# Shaping a minibinder against 6-carboxy-5,6,7,8-tetrahydropterin synthase

This site poses a problem of mixed chemistry: greasy side chains lie among charged groups and exposed backbone, much of it in loops. A binder has to cover the nonpolar surface without stranding the polar groups beside it. The target is 6-carboxy-5,6,7,8-tetrahydropterin synthase from a Rickettsiales bacterium, and the binder is a helical protein of 79 residues. All structures and binding effects here are computed estimates that only experiment could confirm.

Target sequence: MVSKFSDTQNTNDKLTLILFKTYFFESAHYMPAFSKKHSYGNIHGHTFEITVFVKGKKNPSKGWVMDFKKIDAIVNPLIRKIDHKLLNDVKGLENPTSENIAIWFWKNIKKKIPNLKEIEINRPRVGGCSYSE

Starting binder: SGRSPGSKLVTDLIVAEILQGGRLPDLIRKVQEVAAEATLADLDEARALLRERVTDPRDRAIAERVADQVRAAIEEKDQ

Structure prediction before any mutation:
Amino acid sequence: MVSKFSDTQNTNDKLTLILFKTYFFESAHYMPAFSKKHSYGNIHGHTFEITVFVKGKKNPSKGWVMDFKKIDAIVNPLIRKIDHKLLNDVKGLENPTSENIAIWFWKNIKKKIPNLKEIEINRPRVGGCSYSE
Amino acid sequence: SGRSPGSKLVTDLIVAEILQGGRLPDLIRKVQEVAAEATLADLDEARALLRERVTDPRDRAIAERVADQVRAAIEEKDQ
């Protein structure tokens, strides 16, 4: 039956939105599977971008999906654990591929933001990884 | 991995200096902070990793210079 579907859609207050914010950090890493003979096996630094995507409905009184300061309060401590540090020494990042960095952020954020939709890790001009469940 | 907390602190200081091209702000203060928490054994462990994994000559020179500063600060503290 189509009529039920068409009657309840198309108002601003019922739309689902995706809120996002990008954070930056600079870290060093090496890939443990490679020896120093290979470039991947040597310590090197990158600027990383992490983008957090949160899905939800607009709050009727405040007009937002979520306060960005709430997201900051959860993400900034994680950034401090890794910014300007060797990723390989961080628990869960012993093999610090873009994939494992994305998963690490997901696991640490999802328990505090149940509406977390996606984590995107990007190394500008290199590439990245998107993780969602 | 299974590296000591003090060795990780030394490694992170050296990595930060490398990332900043040898221009890390407040380096002298940061060296003193690390030396308060790290032992000479911790420093030796950090140097072993860095000698294995840092091959760029400029980065290597930065690493050895900061390691020498940390050693001096640990030895001064222990007197």
């Amino acid at each position: 039956m189509v009529s039920k579907f068409s009657d309840t859609q198309n108002t601003n207050d019922k739309l689902t939105l995706i809120l996002f914010k990008t954070y930056f950090f600079e870290s060093a890493h090496y890939m443990p599977a490679f020896s120093k003979k290979h470039s991947y096996g040597n310590i090197h630094g990158h600027t990383f971008e992490i983008t957090v995507f949160v899905k939800g409905k607009k709050n009727p009184s405040k007009g937002w999906v979520m306060d960005f300061k709430k997201i900051d309060a959860i993400v900034n401590p994680l950034i401090r654990k890794i910014d300007h540090k060797l990723l390989n020494d961080v628990k869960g990042l012993e093999n610090p591929t873009s994939e494992n960095i994305a998963i690490w952020f997901w696991k640490n954020i999802k328990k505090k933001i149940p509406n977390l939709k996606e984590i995107e890790i990007n190394r500008p001009r290199v590439g990245g990884c998107s993780y969602s469940e | 991995s299974g590296r000591s907390p003090g060795s990780k602190l030394v490694t992170d200081l050296i990595v930060a200096e490398i990332l900043q091209g040898g221009r890390l702000p407040d380096l002298i203060r940061k060296v003193q902070e690390v030396a308060a928490e790290a032992t000479l054994a911790d420093l030796d462990e950090a140097r072993a990793l860095l000698r294995e994994r840092v091959t760029d000559p400029r980065d290597r020179a930065i690493a050895e210079r900061v390691a020498d500063q940390v050693r001096a600060a640990i030895e001064e503290k222990d007197q």

At the outset, the binder's first helix lies against target Ala28, His84, Lys85 and Leu86, while its N-terminal loop reaches target Asp89. Its third helix and the following loop meet target Tyr30, Asn42 and Ile43. Each step makes substitutions in the best design so far and is compared with it.

## Step 1: T11F

Following T11F, the complex is predicted to be far less stable. Binder Thr11, in the first helix, rests against target Leu86, but with phenylalanine there is no reliable pose. The ring is probably too large for the space, so we keep threonine.

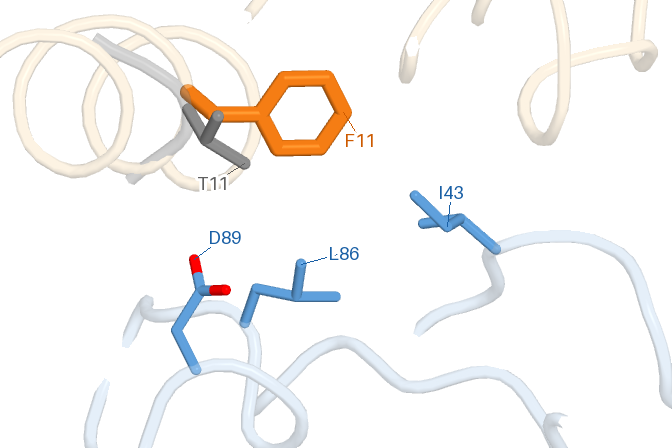
T11F near target Ile43, Leu86 and Asp89, with the old side chain gray, the new one orange and target residues blue. Here and below, any dashes link polar atoms that lie close in one sampled model; the text goes by what most predictions agree on, which may be fewer bonds.

## Step 2: S1Y+L50Y+R53H

This variant gives a predicted loss of affinity and is dropped. Binder Ser1 and Leu50 only graze the target, and neither tyrosine finds a lasting contact. At the end of the third helix, His53 keeps arginine's packing on target Tyr30 and Ile43 but loses its hydrogen bond to the Phe34 backbone. Shorter reach may contribute, though the substitutions cannot be separated.

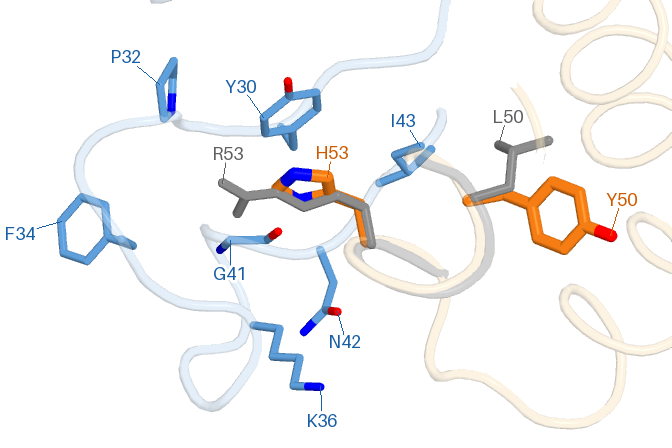
R53H and L50Y beside target Tyr30, Phe34, Gly41 and Ile43.

## Step 3: E52D

My read on E52D is no real difference in predicted affinity. Either acid at this third-helix position merely brushes target Lys36, so shortening it changes little. Glutamate stays.

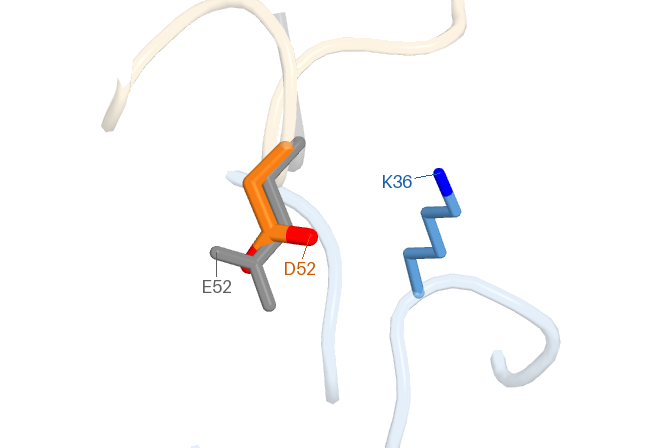
E52D beside target Lys36.

## Step 4: R3M+E52W

Think of R3M+E52W as a large downgrade to modelled binding. Binder Arg3 forms a salt bridge with target Asp89, which neutral methionine cannot replace. Trp52 does lean on target Lys36, while binder Val15 trades target Ala28 for Leu86. I suspect the lost charge pair, and we keep neither substitution.

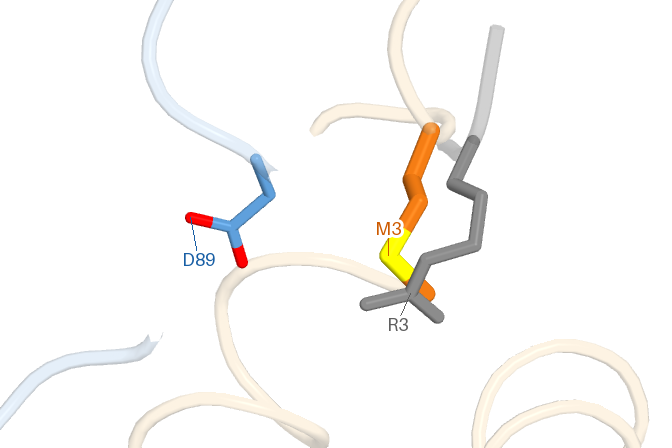
R3M beside target Asp89.

## Step 5: S1H+D12H+A16D

With these substitutions, the modelled complex is less stable. Binder Asp12 hydrogen-bonds to the target's Leu86 backbone despite sitting near the like charge of Asp89. His12 bonds to Asp89 instead, Asp16 bonds to target His84, and His1 finds no steady partner. The new bonds look attractive, but binder Val15 and Gln20 lose packing on target Ala28 and His84, respectively. We discard the set.

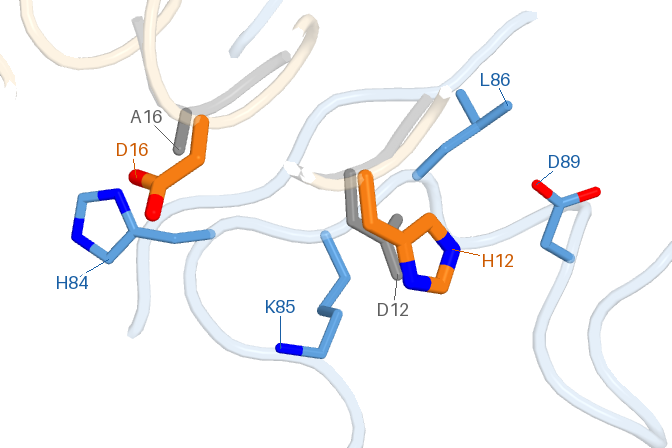
D12H and A16D among target His84, Lys85, Leu86 and Asp89.

## Step 6: K8M+T11A+D12S

Predicted affinity falls sharply for this variant, which is also set aside. Binder Met8 lies against target Asp89 as lysine did, but without a complementary charge. Ala11 no longer reaches target Leu86, and Ser12 loses the hydrogen bond to its backbone. Together they seem to loosen the first helix's hold.

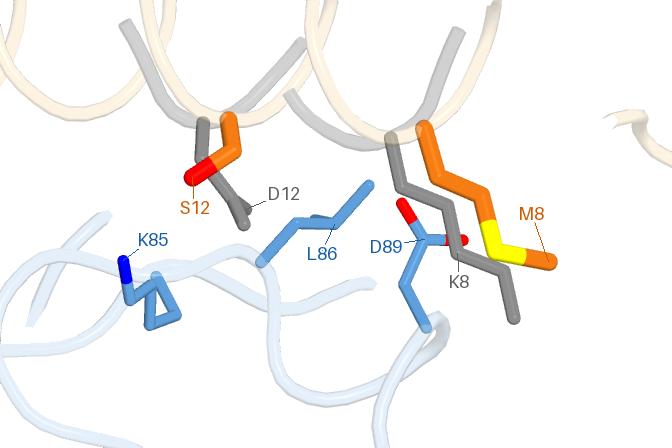
D12S and K8M near target Lys85, Leu86 and Asp89.

## Step 7: D12W+R53V

I read the prediction for D12W+R53V as a large loss in affinity. Binder Trp12 still touches target Lys85, and Val53 still meets Tyr30 and Ile43, but hydrogen bonds to the backbone of target Leu86, Phe34 and Gly41 disappear. Nonpolar contact apparently does not compensate, and neither is kept.

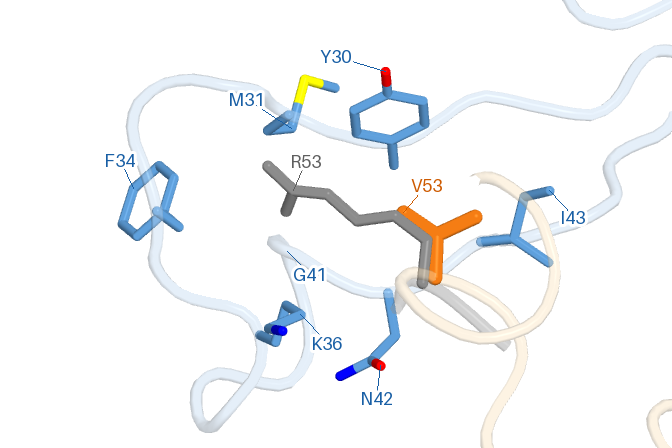
R53V beside target Tyr30, Phe34, Gly41 and Ile43.

## Step 8: L49F

L49F counts as an upgrade to predicted binding. Binder Leu49, in the third helix, touches target Tyr30, whereas phenylalanine also reaches Leu86, plausibly filling the nonpolar space between them. Elsewhere, binder Ala16 settles on target His84, Leu19 reaches Gly45, and Glu52 forms a salt bridge with Lys36. Although binder Arg53 loses its bond to the target's Phe34 backbone, this becomes the best design so far.

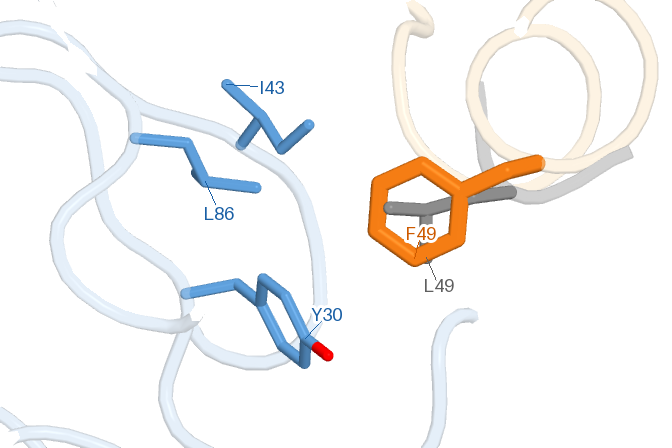
L49F among target Tyr30, Ile43 and Leu86.

## Step 9: K8L+D12N+A16R

Following these substitutions, the complex is predicted to be much less stable. Binder Asn12 preserves the bond to the target's Leu86 backbone, Leu8 touches Asp89, and Arg16 touches His84. However, binder Thr11 and Val15 lose their packing. Added bulk or a more positive helix near target Lys85 could be responsible, and we drop all three.

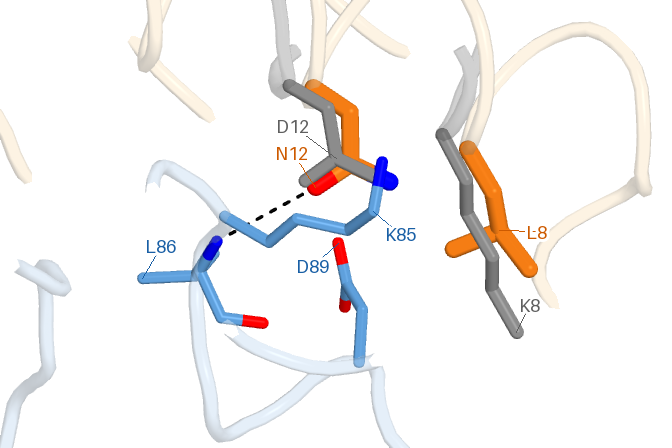
D12N and K8L near target Lys85, Leu86 and Asp89.

## Step 10: R3H

R3H alone brings a large predicted loss of affinity. Histidine, shorter and mostly neutral, gives up the salt bridge to target Asp89 and finds no lasting contact. Binder Ser1 picks up a hydrogen bond to Asp89, apparently a poor replacement. This supports the suspicion from step 4, and Arg3 stays.

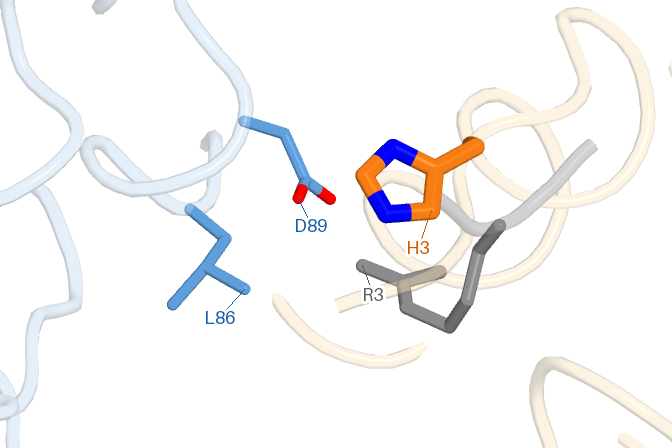
R3H near target Leu86 and Asp89.

## Step 11: Q32R

My read on Q32R is essentially unchanged predicted affinity. Neither side chain at this position in the binder's second helix engages the target steadily, so we keep glutamine.

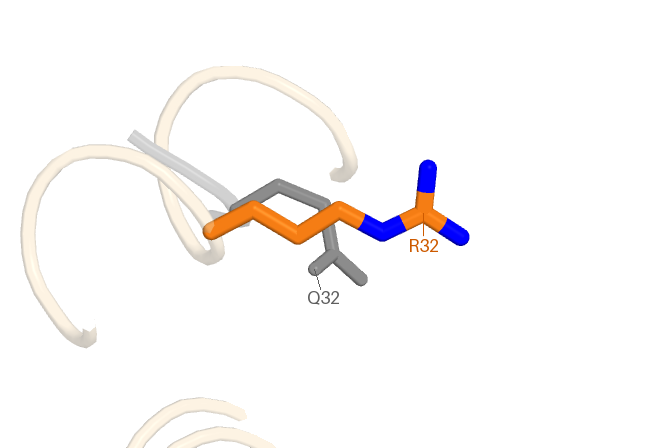
Q32R, with no target residue close enough to be drawn.

## Step 12: L19S+R53V+T55H

Think of this combination as a severe downgrade to modelled binding. Binder Leu19 had covered target Ser27, Gly45 and His84, Arg53 had met Tyr30 and Ile43, and Thr55 had touched Asn42. The variant has no dependable pose, so its contacts cannot be read. Shrinking side chains on both helices may remove too much support, and it is discarded.

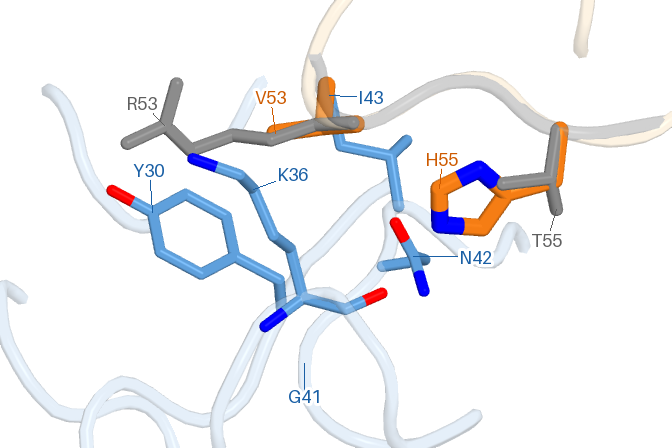
R53V and T55H laid onto the earlier design's pose, near target Tyr30, Asn42 and Ile43.

## Step 13: S1N+K8R+R53Q

Here the computed complex is less stable. Binder Asn1 gains a hydrogen bond to target Asp89, Arg8 packs there as lysine did, and Gln53 keeps arginine's contacts with Tyr30 and Ile43. The contacts do not explain the loss, and nothing carries forward.

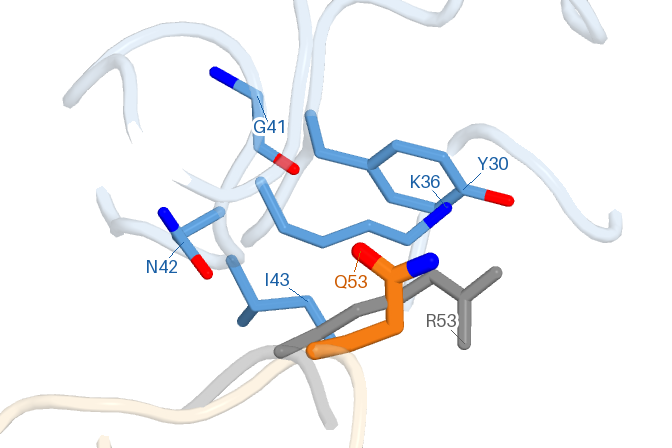
R53Q near target Tyr30, Gly41 and Ile43.

## Step 14: R3H+V15F

This pair gives a steep drop in predicted affinity and is dropped. Binder Val15 had fitted against target Ala28 and Lys85, and Arg3 had paired with Asp89, but now no convincing pose emerges. Phenylalanine may crowd the site, though R3H is already costly alone.

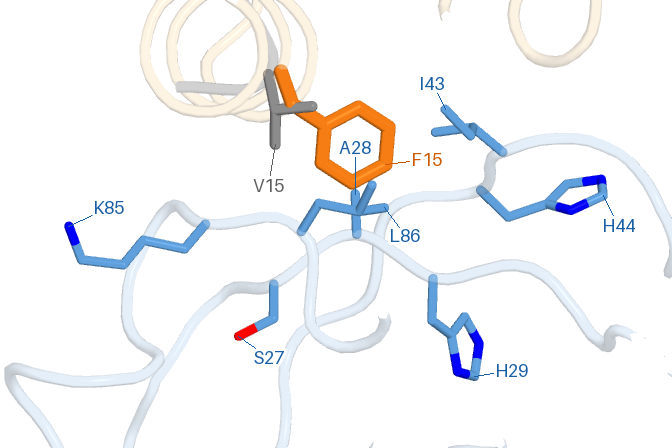
V15F laid onto the earlier design's pose, near target Ala28, Lys85 and Leu86.

## Step 15: T11V+T55H

I read T11V+T55H as making no real difference to predicted affinity. Binder Val11 matches threonine's size and keeps its contact with target Leu86. In the loop after the third helix, His55 adds a hydrogen bond to target Asn42. That brings no evident net benefit, and the pair is not adopted.

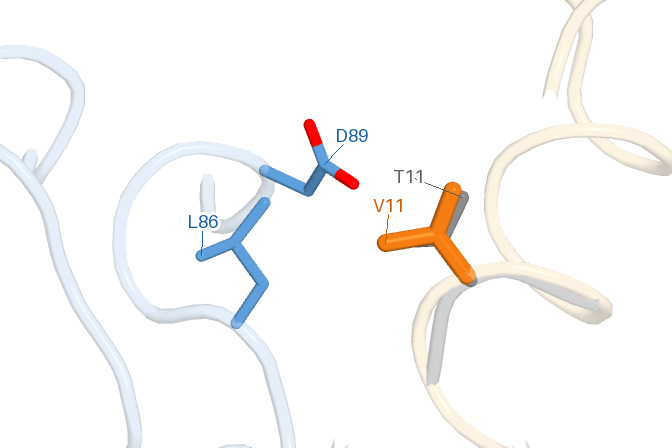
T11V beside target Leu86 and Asp89.

## Step 16: I18M+Q20E+T55H

This set amounts to an upgrade in modelled binding and becomes the best design so far. Binder Met18 grazes target Ile43, where isoleucine had no steady contact, and His55 again bonds to Asn42. Glu20 keeps glutamine's packing and hydrogen bond with target His84. A carboxylate may be the stronger acceptor, even near the like charge of target Glu26, but no single substitution can claim the gain.

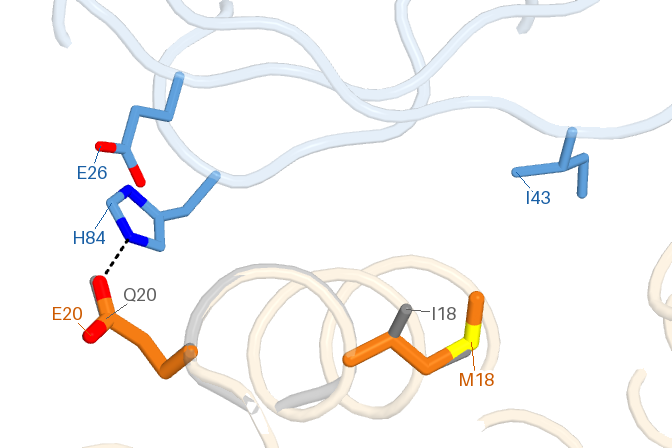
Q20E and I18M near target Glu26, Ile43 and His84.

## Step 17: D12S+L19Y+E52D

Following these changes, the predicted complex is far less stable. Binder Tyr19 trades target Ser27 for Glu26 and bonds to the His46 backbone, while Asp52 keeps the salt bridge to Lys36. Ser12, however, again loses the bond to the target's Leu86 backbone, and binder Val15 and Ala16 lose packing. The first helix probably sits less snugly, and we keep none of them.

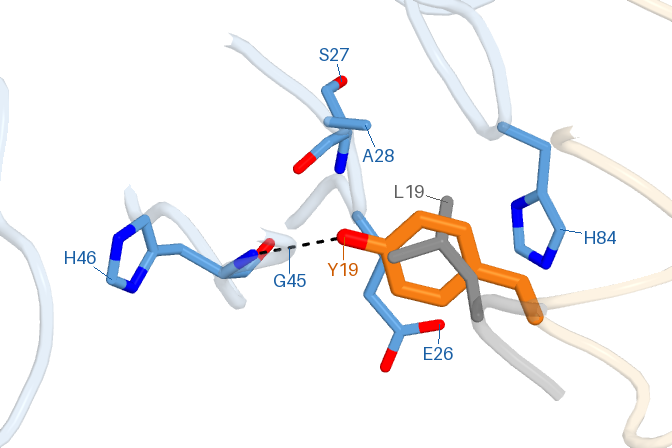
L19Y near target Glu26, Ser27, Gly45, His46 and His84.

## Step 18: T11V+I14V

This variant gives a predicted gain in affinity and is carried forward. Binder Val11 offers target Leu86 a methyl in place of a hydroxyl, while neither side chain at position 14 makes steady contact. Binder Phe49 now also reaches target Ile43, and Arg53 regains a bond to the Gly41 backbone. The helices may settle slightly differently, but neither substitution is tested alone.

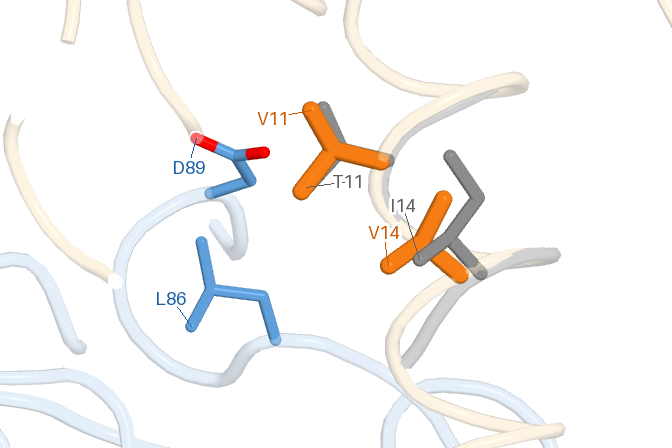
T11V and I14V, with target Leu86 and Asp89.

## Step 19: R53V+V54Y

My read on R53V+V54Y is a large predicted loss of affinity. Binder Arg53 and Val54 had both rested on target Ile43, and their replacements yield no trustworthy pose. Valine cannot supply arginine's side-chain hydrogen bonds, and tyrosine may crowd the loop. Both are rejected.

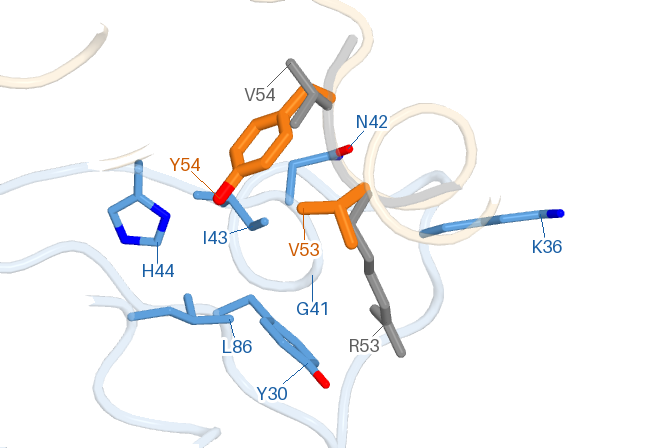
R53V and V54Y laid onto the earlier design's pose, near target Tyr30, Gly41, Asn42 and Ile43.

## What this target wants from a binder

The best design overall comes from step 18 and carries T11V+I14V+I18M+Q20E+L49F+T55H. It has a confidently modelled interface and is predicted to bind far better than the starting design.

Final binder: SGRSPGSKLVVDLVVAEMLEGGRLPDLIRKVQEVAAEATLADLDEARAFLRERVHDPRDRAIAERVADQVRAAIEEKDQ

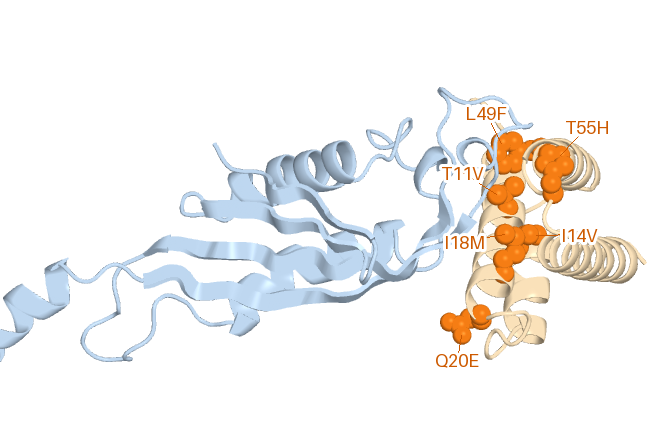
The final complex, with the target pale blue, the binder pale orange and side chains that differ from the start as orange spheres.

The predictions favor nonpolar side chains sized to their spaces. Binder position 49 suits an aromatic ring spanning target Tyr30, Ile43 and Leu86, whereas position 11 suits something compact against Leu86. Binder Val15, Ala16, Leu19 and Val54 complete the packing, though their replacements are tested only in combination.

Among polar residues, the clearest predicted preference is for binder Arg3, pairing with target Asp89. The models also favor keeping binder Lys8 near Asp89, Asp12 at the Leu86 backbone, and Arg53 along Tyr30, Gly41 and Ile43. Every variant replacing these fares worse, though always with other substitutions present. Binder Glu20 and His55 supply hydrogen bonds to target His84 and Asn42, with their individual worth unresolved.

The predictions argue against a bulky ring at binder position 11, losing the charge at position 3, and trading the first helix's close packing for new hydrogen bonds.